# Fitting a nanobody to a transposase zinc-finger protein

A binding site that mixes oily and charged side chains poses a chemical problem. Covering hydrocarbon releases water and tends to pay off, but covering a charge or a backbone amide costs energy unless the binder supplies a partner in the right place. Our target, a transposase IS204/IS1001/IS1096/IS1165 zinc-finger domain-containing protein (possibly just one domain of it), offers such a mixture across helices, loops and a strand.

Every structure and binding change here is a computational prediction, not an experimental observation.

The target sequence: MPAISYRGRAHPYLENKIPTLDDADGLGQFVRAGCGRCKTIRFHRPAEIRELIGQNIHILHLQGRFRCDQCGAKEYMTVEFKTLLAREIPGLVVRELVEVQWVKKPLWRDRRL

The starting nanobody: EVQLVESGGGLVRAGGSLRLSCAASLRTSDYRIYLMGWFRQDPGKEREFVAAIDWSGGGTSYPDSVKGRFTISKDNARNAVYLQMNNLKPEDTAVYYCAVLLRRRDNNSRIVYWGQGTQVTVSS

Here is the predicted structure of the unmutated complex.
């Protein structure tokens, strides 16, 4: 198994220093996802990202969960837990989670009888 | 913007050593580094934590799989972190990524940047 999970007990000191989606939600922050290649920026609510992913993950692992909606790449994504001032919120476009759809993806194995 | 420059990867026989380096270029004083670390990834798997160092206090953290063999250190003046890898094993083969966590001074916003990765290959 990989040595550390997002909430594993291997390194309590480090776990408390790295912010999670729940930490950002508790502080009223937004998730700002940017594509360094396309220069696009999308704002998300941390709670909706947590609902989509199904677990409370650290910011360090969150970047790999985003894909740019223009170029489709993951490797140029940046992720920030960002506190916005009250004057910055009117007119802010937030990417809203409408629903999570589940699709079956079969995994096949050949077996010799 | 932040750029990370990684170096030091390569091919080594089991039992050997490598030293990885990563330097962060910060273009603005609006952010401070508060943590730097190393992660590694096999193809098709999620990144695995390898080592981290608290930028202000110097506290370090390692998973059991590398504890005692790997040592992380820093140079605050150069915004650099180093990973000394000793007694390397074939299971240490991976792409190693440097990461930096930044905190914005005025509103405590947090952002992560990753390096491009450097290959470490340990042969039997």

Residues are numbered sequentially along each chain, not by an antibody scheme. Each mutant is built on and compared with the baseline, the best design so far.

## 1. D54N

Compared with the baseline, does D54N improve binding to the target?

Result: No, predicted binding is on a par.

In the binder's CDR2, D54 forms a salt bridge with target K17 and lies against Y13, hydrogen-bonding to it. Asparagine has much the same shape without the charge. It gives up these contacts and only grazes target N16, while the pose shifts and binder Y34 settles against N16. The salt bridge seems dispensable, but with no gain, D54 stays.

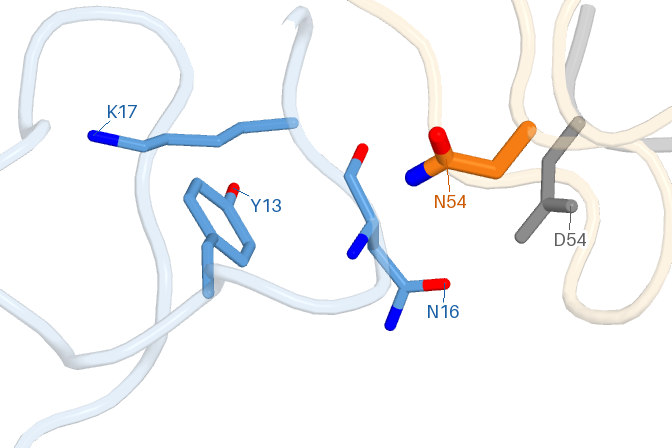
D54N beside target Y13, N16 and K17, with the old side chain gray, the new one orange and target residues blue. Only one of the repeated predictions is pictured each time, with dashes for its possible hydrogen bonds; a bond that most other predictions lack is treated as absent in the text.

## 2. I111Y

True or false: with I111Y, the nanobody no longer binds as well as the baseline.

Result: True, it is predicted to bind far less well.

I111 in CDR3 rests against target E80, between binder residues whose backbones pair with the target's strand. The tyrosine mutant has no reliable bound structure, so there are no new contacts to read. Losing isoleucine's compact, branched shape, which suits a strand, may unsettle that pairing.

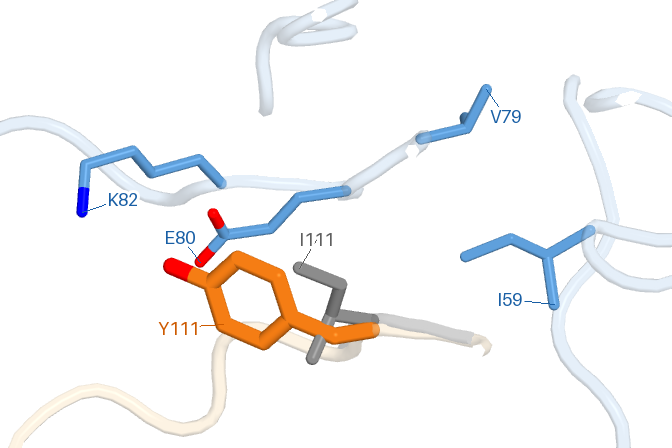
I111Y laid onto the baseline pose, with target I59, V79, E80 and K82.

## 3. D54Y

What is the effect of D54Y on binding?

Result: Negative, according to the prediction.

Tyrosine trades the CDR2 aspartate's links to target Y13 and K17 for contact with N16 and a hydrogen bond to its backbone. The pose shifts, bringing binder R110 against Y13 and taking binder S61 off target L14. Since asparagine loses the charge without penalty, the ring's bulk is the likelier problem.

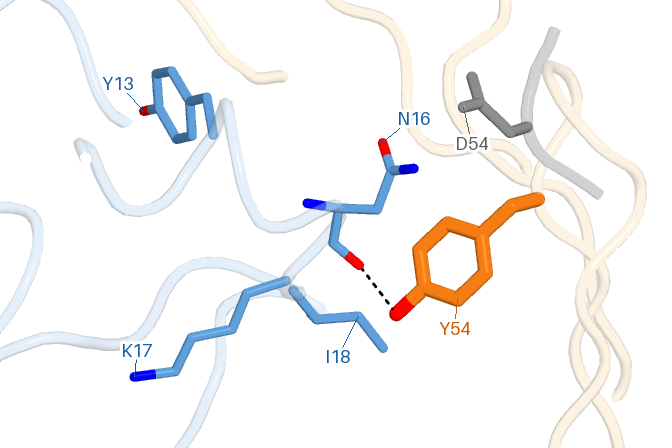
D54Y with target Y13, N16, K17 and I18.

## 4. S61R

After S61R, does the nanobody bind more or less avidly?

Result: Less avidly, the model suggests.

The small S61 of CDR2 fits against target H11 and L14. Arginine still touches L14 and adds a hydrogen bond to the backbone of Y13, but it also reaches target K17. Placing one positive charge beside another probably costs more than the hydrogen bond returns.

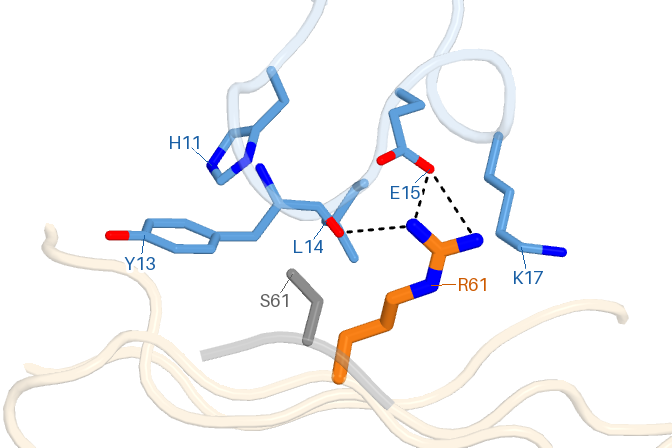
S61R with target H11, Y13, L14, E15 and K17.

## 5. D54E

How would binding shift if the nanobody took on D54E?

Result: It is not expected to shift appreciably.

Glutamate is one methylene longer than aspartate. It preserves the hydrogen bond to target Y13 and the salt bridge with K17, and now lies along K17 instead of Y13. This CDR2 position appears to tolerate modestly sized polar residues, charged or not. The baseline is still the starting design.

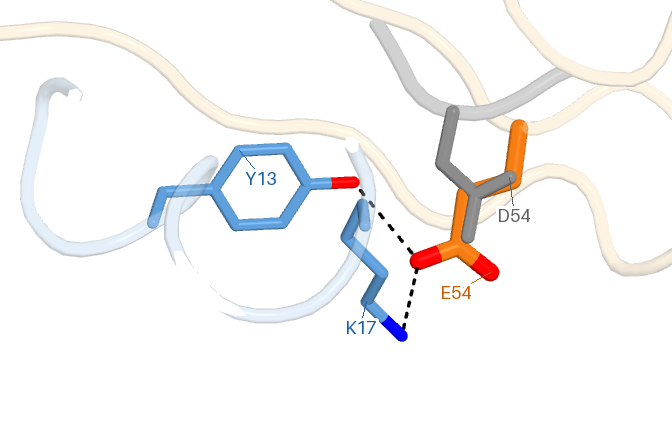
D54E with target Y13 and K17.

## 6. L101F

Does L101F reduce the nanobody's affinity for the target?

Result: No, it raises the predicted affinity.

L101 in CDR3 meets a hydrophobic patch formed by target I18, I59 and L60. Phenylalanine holds I18 and L60 but no longer touches I59. The pose adjusts, so that binder F39 meets target L14, while binder A52 and S61 meet Y13 and S61 leaves L14.

A broad, flat ring may cover this oily surface better, though the gain could also come from the reseating of the nanobody. L101F joins the baseline.

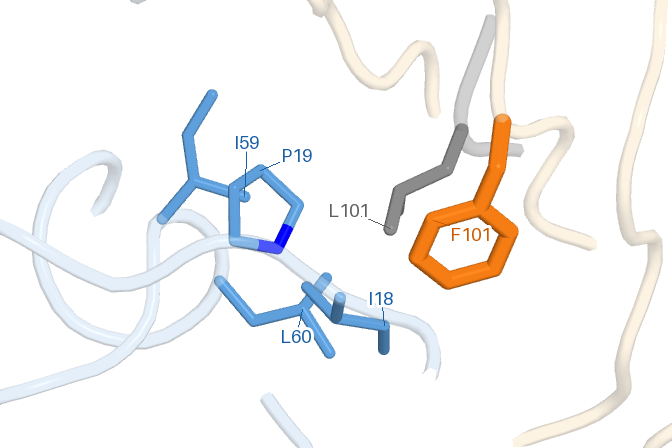
L101F with target I18, P19, I59 and L60.

## 7. S109D

Does the S109D version bind better than the new baseline?

Result: No, predicted binding declines.

S109 in CDR3 hydrogen-bonds to the backbone of target T83. Aspartate keeps that bond, adds hydrogen bonds to Q29 and T83, and forms a salt bridge with K82. Binder D54 also regains its bond to target Y13.

Against that, the new carboxylate sits near target E80, and binder N107 loses contact with T83. Repulsion may contribute, as may a larger side chain disturbing the loop. A longer list of contacts does not guarantee a better design.

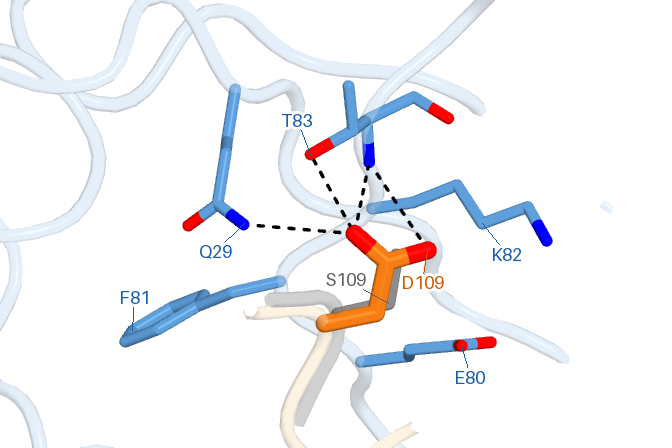
S109D with target Q29, E80, F81, K82 and T83.

## 8. I111N

True or false: I111N leaves the nanobody binding less well than the baseline.

Result: True, and the predicted loss is large.

In this baseline, CDR3's I111 lies against both V79 and E80 of the target. With asparagine, the model again cannot place the nanobody with confidence. Asparagine is close to isoleucine in size, so bulk alone cannot explain both this mutant and I111Y. The position seems to need hydrophobic character, a strand-friendly shape, or both.

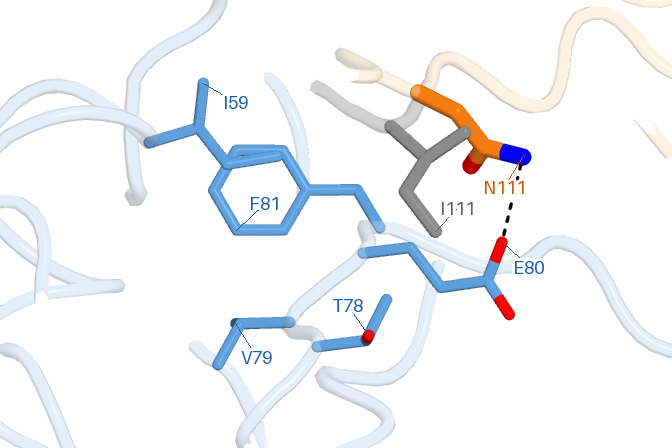
I111N with target I59, T78, V79, E80 and F81.

## 9. S109N

What does S109N do to binding?

Result: The predicted effect is negative.

Asparagine retains serine's hydrogen bond to the target's T83 backbone and leans on K82. Elsewhere, binder Y34 reaches target K17, and binder S61 and Y62 hydrogen-bond to H11.

Yet binder N107 comes off T83, just as it does with aspartate. Because the neutral replacement also does worse, charge cannot be the whole story. This part of CDR3 probably prefers something as small as serine.

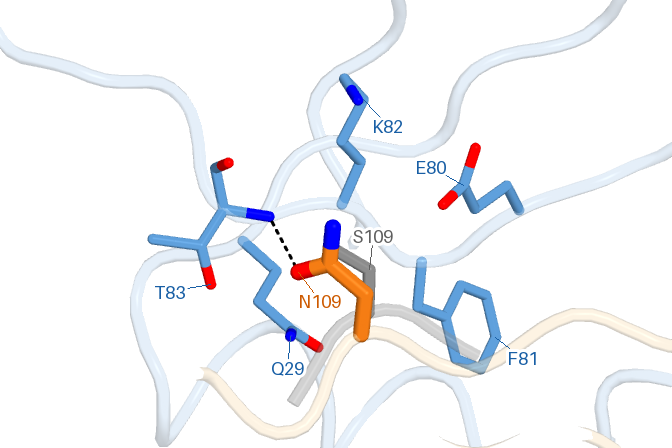
S109N with target Q29, E80, F81, K82 and T83.

## 10. Y31L

With Y31L, is binding more avid or less?

Result: Much less avid, by the model's estimate.

Y31 in CDR1 sits against target E80 and hydrogen-bonds to it. Leucine has neither the ring nor the hydroxyl, and the mutant yields no trustworthy complex. It is tempting to blame the lost hydrogen bond, but this replacement cannot separate that from an effect on the loop's shape.

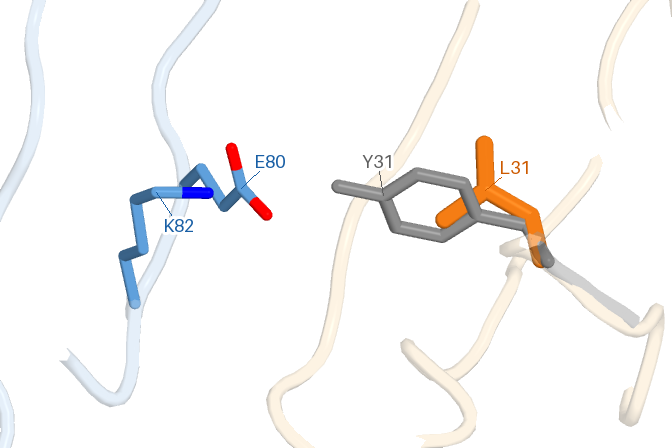
Y31L laid onto the baseline pose, with target E80 and K82.

## 11. Y113Q

Which way would binding move with Y113Q?

Result: It would likely weaken, the model predicts.

Y113, at the end of CDR3, only brushes target T78, and glutamine does the same. Farther away, binder Y34 and L35 gain contact with target K17 and Y13, and binder E46 forms a salt bridge with R7, while binder F39 leaves L14. The local contacts do not explain the decline. The ring may help support the nanobody's own structure.

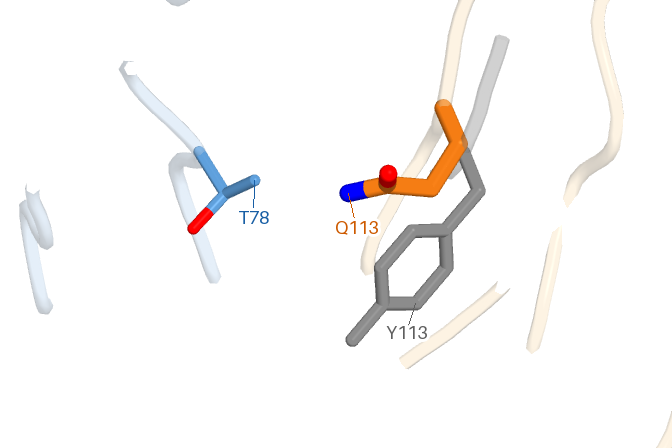
Y113Q with target T78.

## 12. L35M

Does L35M lower affinity for the target?

Result: No, predicted affinity stays about where it is.

L35 in CDR1 touches target K17 and I18. The more flexible methionine keeps K17 and exchanges I18 for L14, while binder F39 and A52 lose contact with target L14 and Y13. This looks like an even trade of hydrophobic contacts, and the baseline keeps leucine.

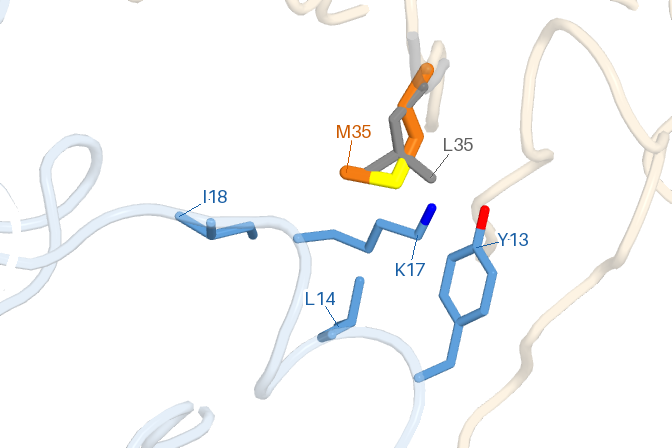
L35M with target Y13, L14, K17 and I18.

## 13. R110F

Is binding improved over the baseline by R110F?

Result: Yes, predicted binding improves.

R110 in CDR3 pairs its backbone with target F81 and rests its side chain on P19. Phenylalanine preserves both contacts and extends to I18 and I59. Binder Y34 also gains contact with target K17, and binder W114 with I4.

Arginine has no salt bridge here to justify a charge beside hydrophobic residues. A ring plausibly suits them better, and it covers I59, which F101 does not reach. The baseline becomes L101F+R110F.

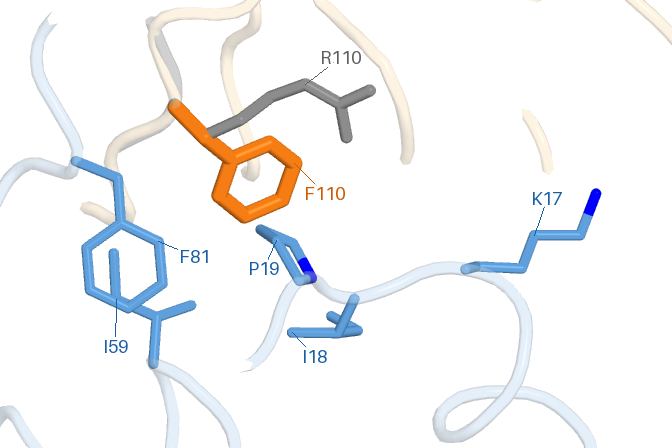
R110F with target K17, I18, P19, I59 and F81.

## 14. I111F

True or false: the I111F mutant binds less well than this baseline.

Result: True, its predicted binding is weaker.

Phenylalanine touches target V79 and E80 just as isoleucine does, but the binder's framework loses ground: F39 leaves target L60, and R47 and W114 leave I4. The loss is milder than with tyrosine or asparagine, although those were made on earlier baselines. Hydrophobicity alone seems insufficient, and isoleucine's branched shape probably matters too.

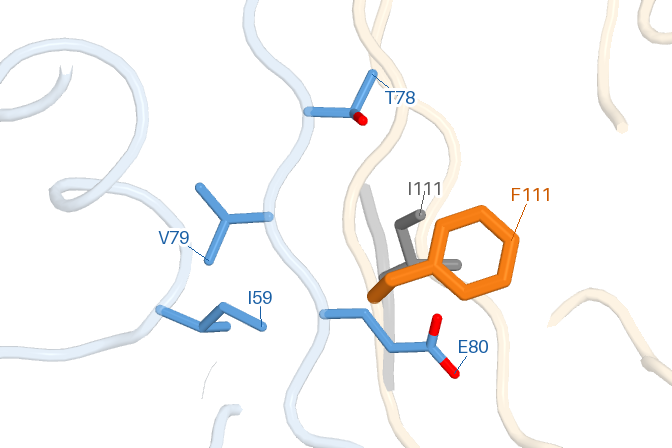
I111F with target I59, T78, V79 and E80.

## 15. Y31I

How does Y31I affect binding?

Result: Neutral, as modelled.

Isoleucine loses the CDR1 tyrosine's hydrogen bond to target E80 and makes no lasting contact of its own. Binder R104 forms a salt bridge with E80 instead, though binder E1 brings a like charge nearby. Binder V112 gains target I59, while F39 loses Y6 and L60, and I111 loses V79.

So the tyrosine's hydrogen bond is not essential on this baseline, perhaps because R104 compensates. The contacts do not explain why leucine fares so much worse, and the two mutants differ in baseline as well as side chain. Y31 stays.

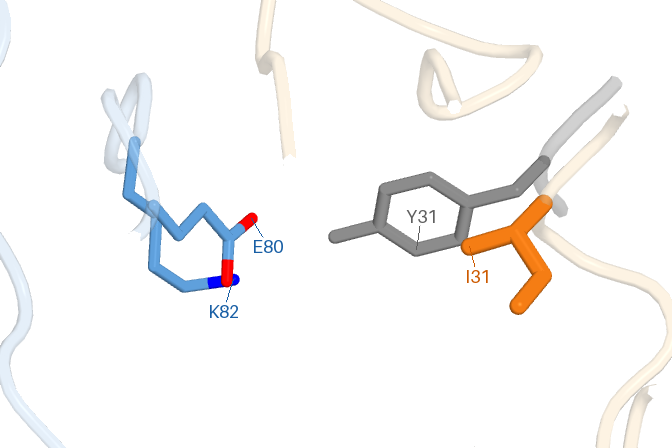
Y31I with target E80 and K82.

## 16. Y34Q

Does Y34Q make the nanobody bind more or less avidly?

Result: Apparently neither; predicted binding looks unchanged.

Y34 in CDR1 lies along target K17 and hydrogen-bonds to its backbone. Glutamine makes only glancing contact with K17. The tyrosine's interactions therefore seem to add little on balance, but the replacement offers no advantage and is not kept.

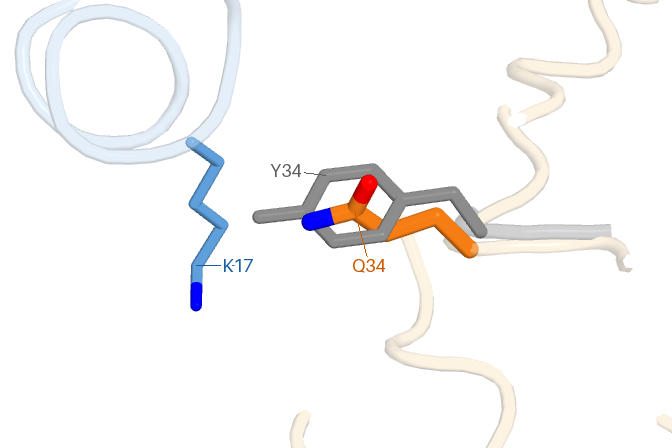
Y34Q with target K17.

## What this target wants from a binder

The best design is L101F+R110F. It is predicted to bind far better than the start, with moderate confidence in the modelled interface.

Its sequence: EVQLVESGGGLVRAGGSLRLSCAASLRTSDYRIYLMGWFRQDPGKEREFVAAIDWSGGGTSYPDSVKGRFTISKDNARNAVYLQMNNLKPEDTAVYYCAVFLRRRDNNSFIVYWGQGTQVTVSS

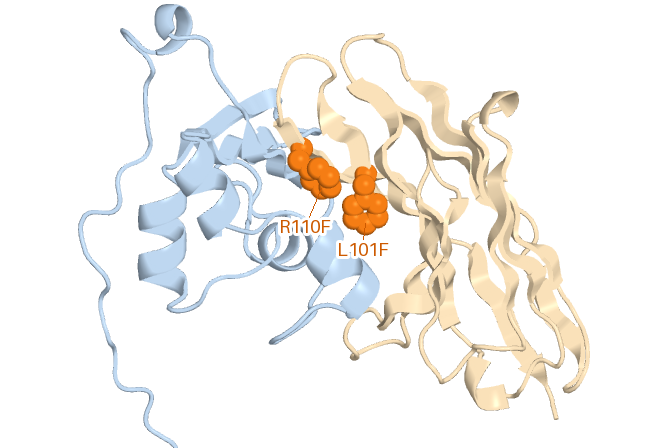
The final complex, with the target pale blue, the binder pale orange and the side chains that differ from the start as orange spheres.

The predictions favor aromatic, hydrophobic side chains at binder positions 101 and 110, which together cover target I18, P19, I59 and L60. Framework residues F39, F49 and W114 extend the hydrophobic contact to target I4, Y6 and L14, though they were never varied.

Along the target's strand, the models favor keeping CDR3's backbone pairing with F81, a small serine at binder position 109 and a branched, hydrophobic isoleucine at 111. Tyrosine is preferred to glutamine at 113 despite its light contact.

The binder's CDR1 and CDR2 look more forgiving. Position 54 accepts aspartate, asparagine or glutamate, 35 accepts methionine and 34 accepts glutamine. Position 31 is less predictable, so tyrosine is the cautious choice.

The predictions argue against a bulky ring at binder position 54, a long positive side chain at 61 near target K17, larger polar residues at 109, and aromatic or polar replacements at 111. At this site, they reward covering the hydrophobic patch more than adding hydrogen bonds or salt bridges around it.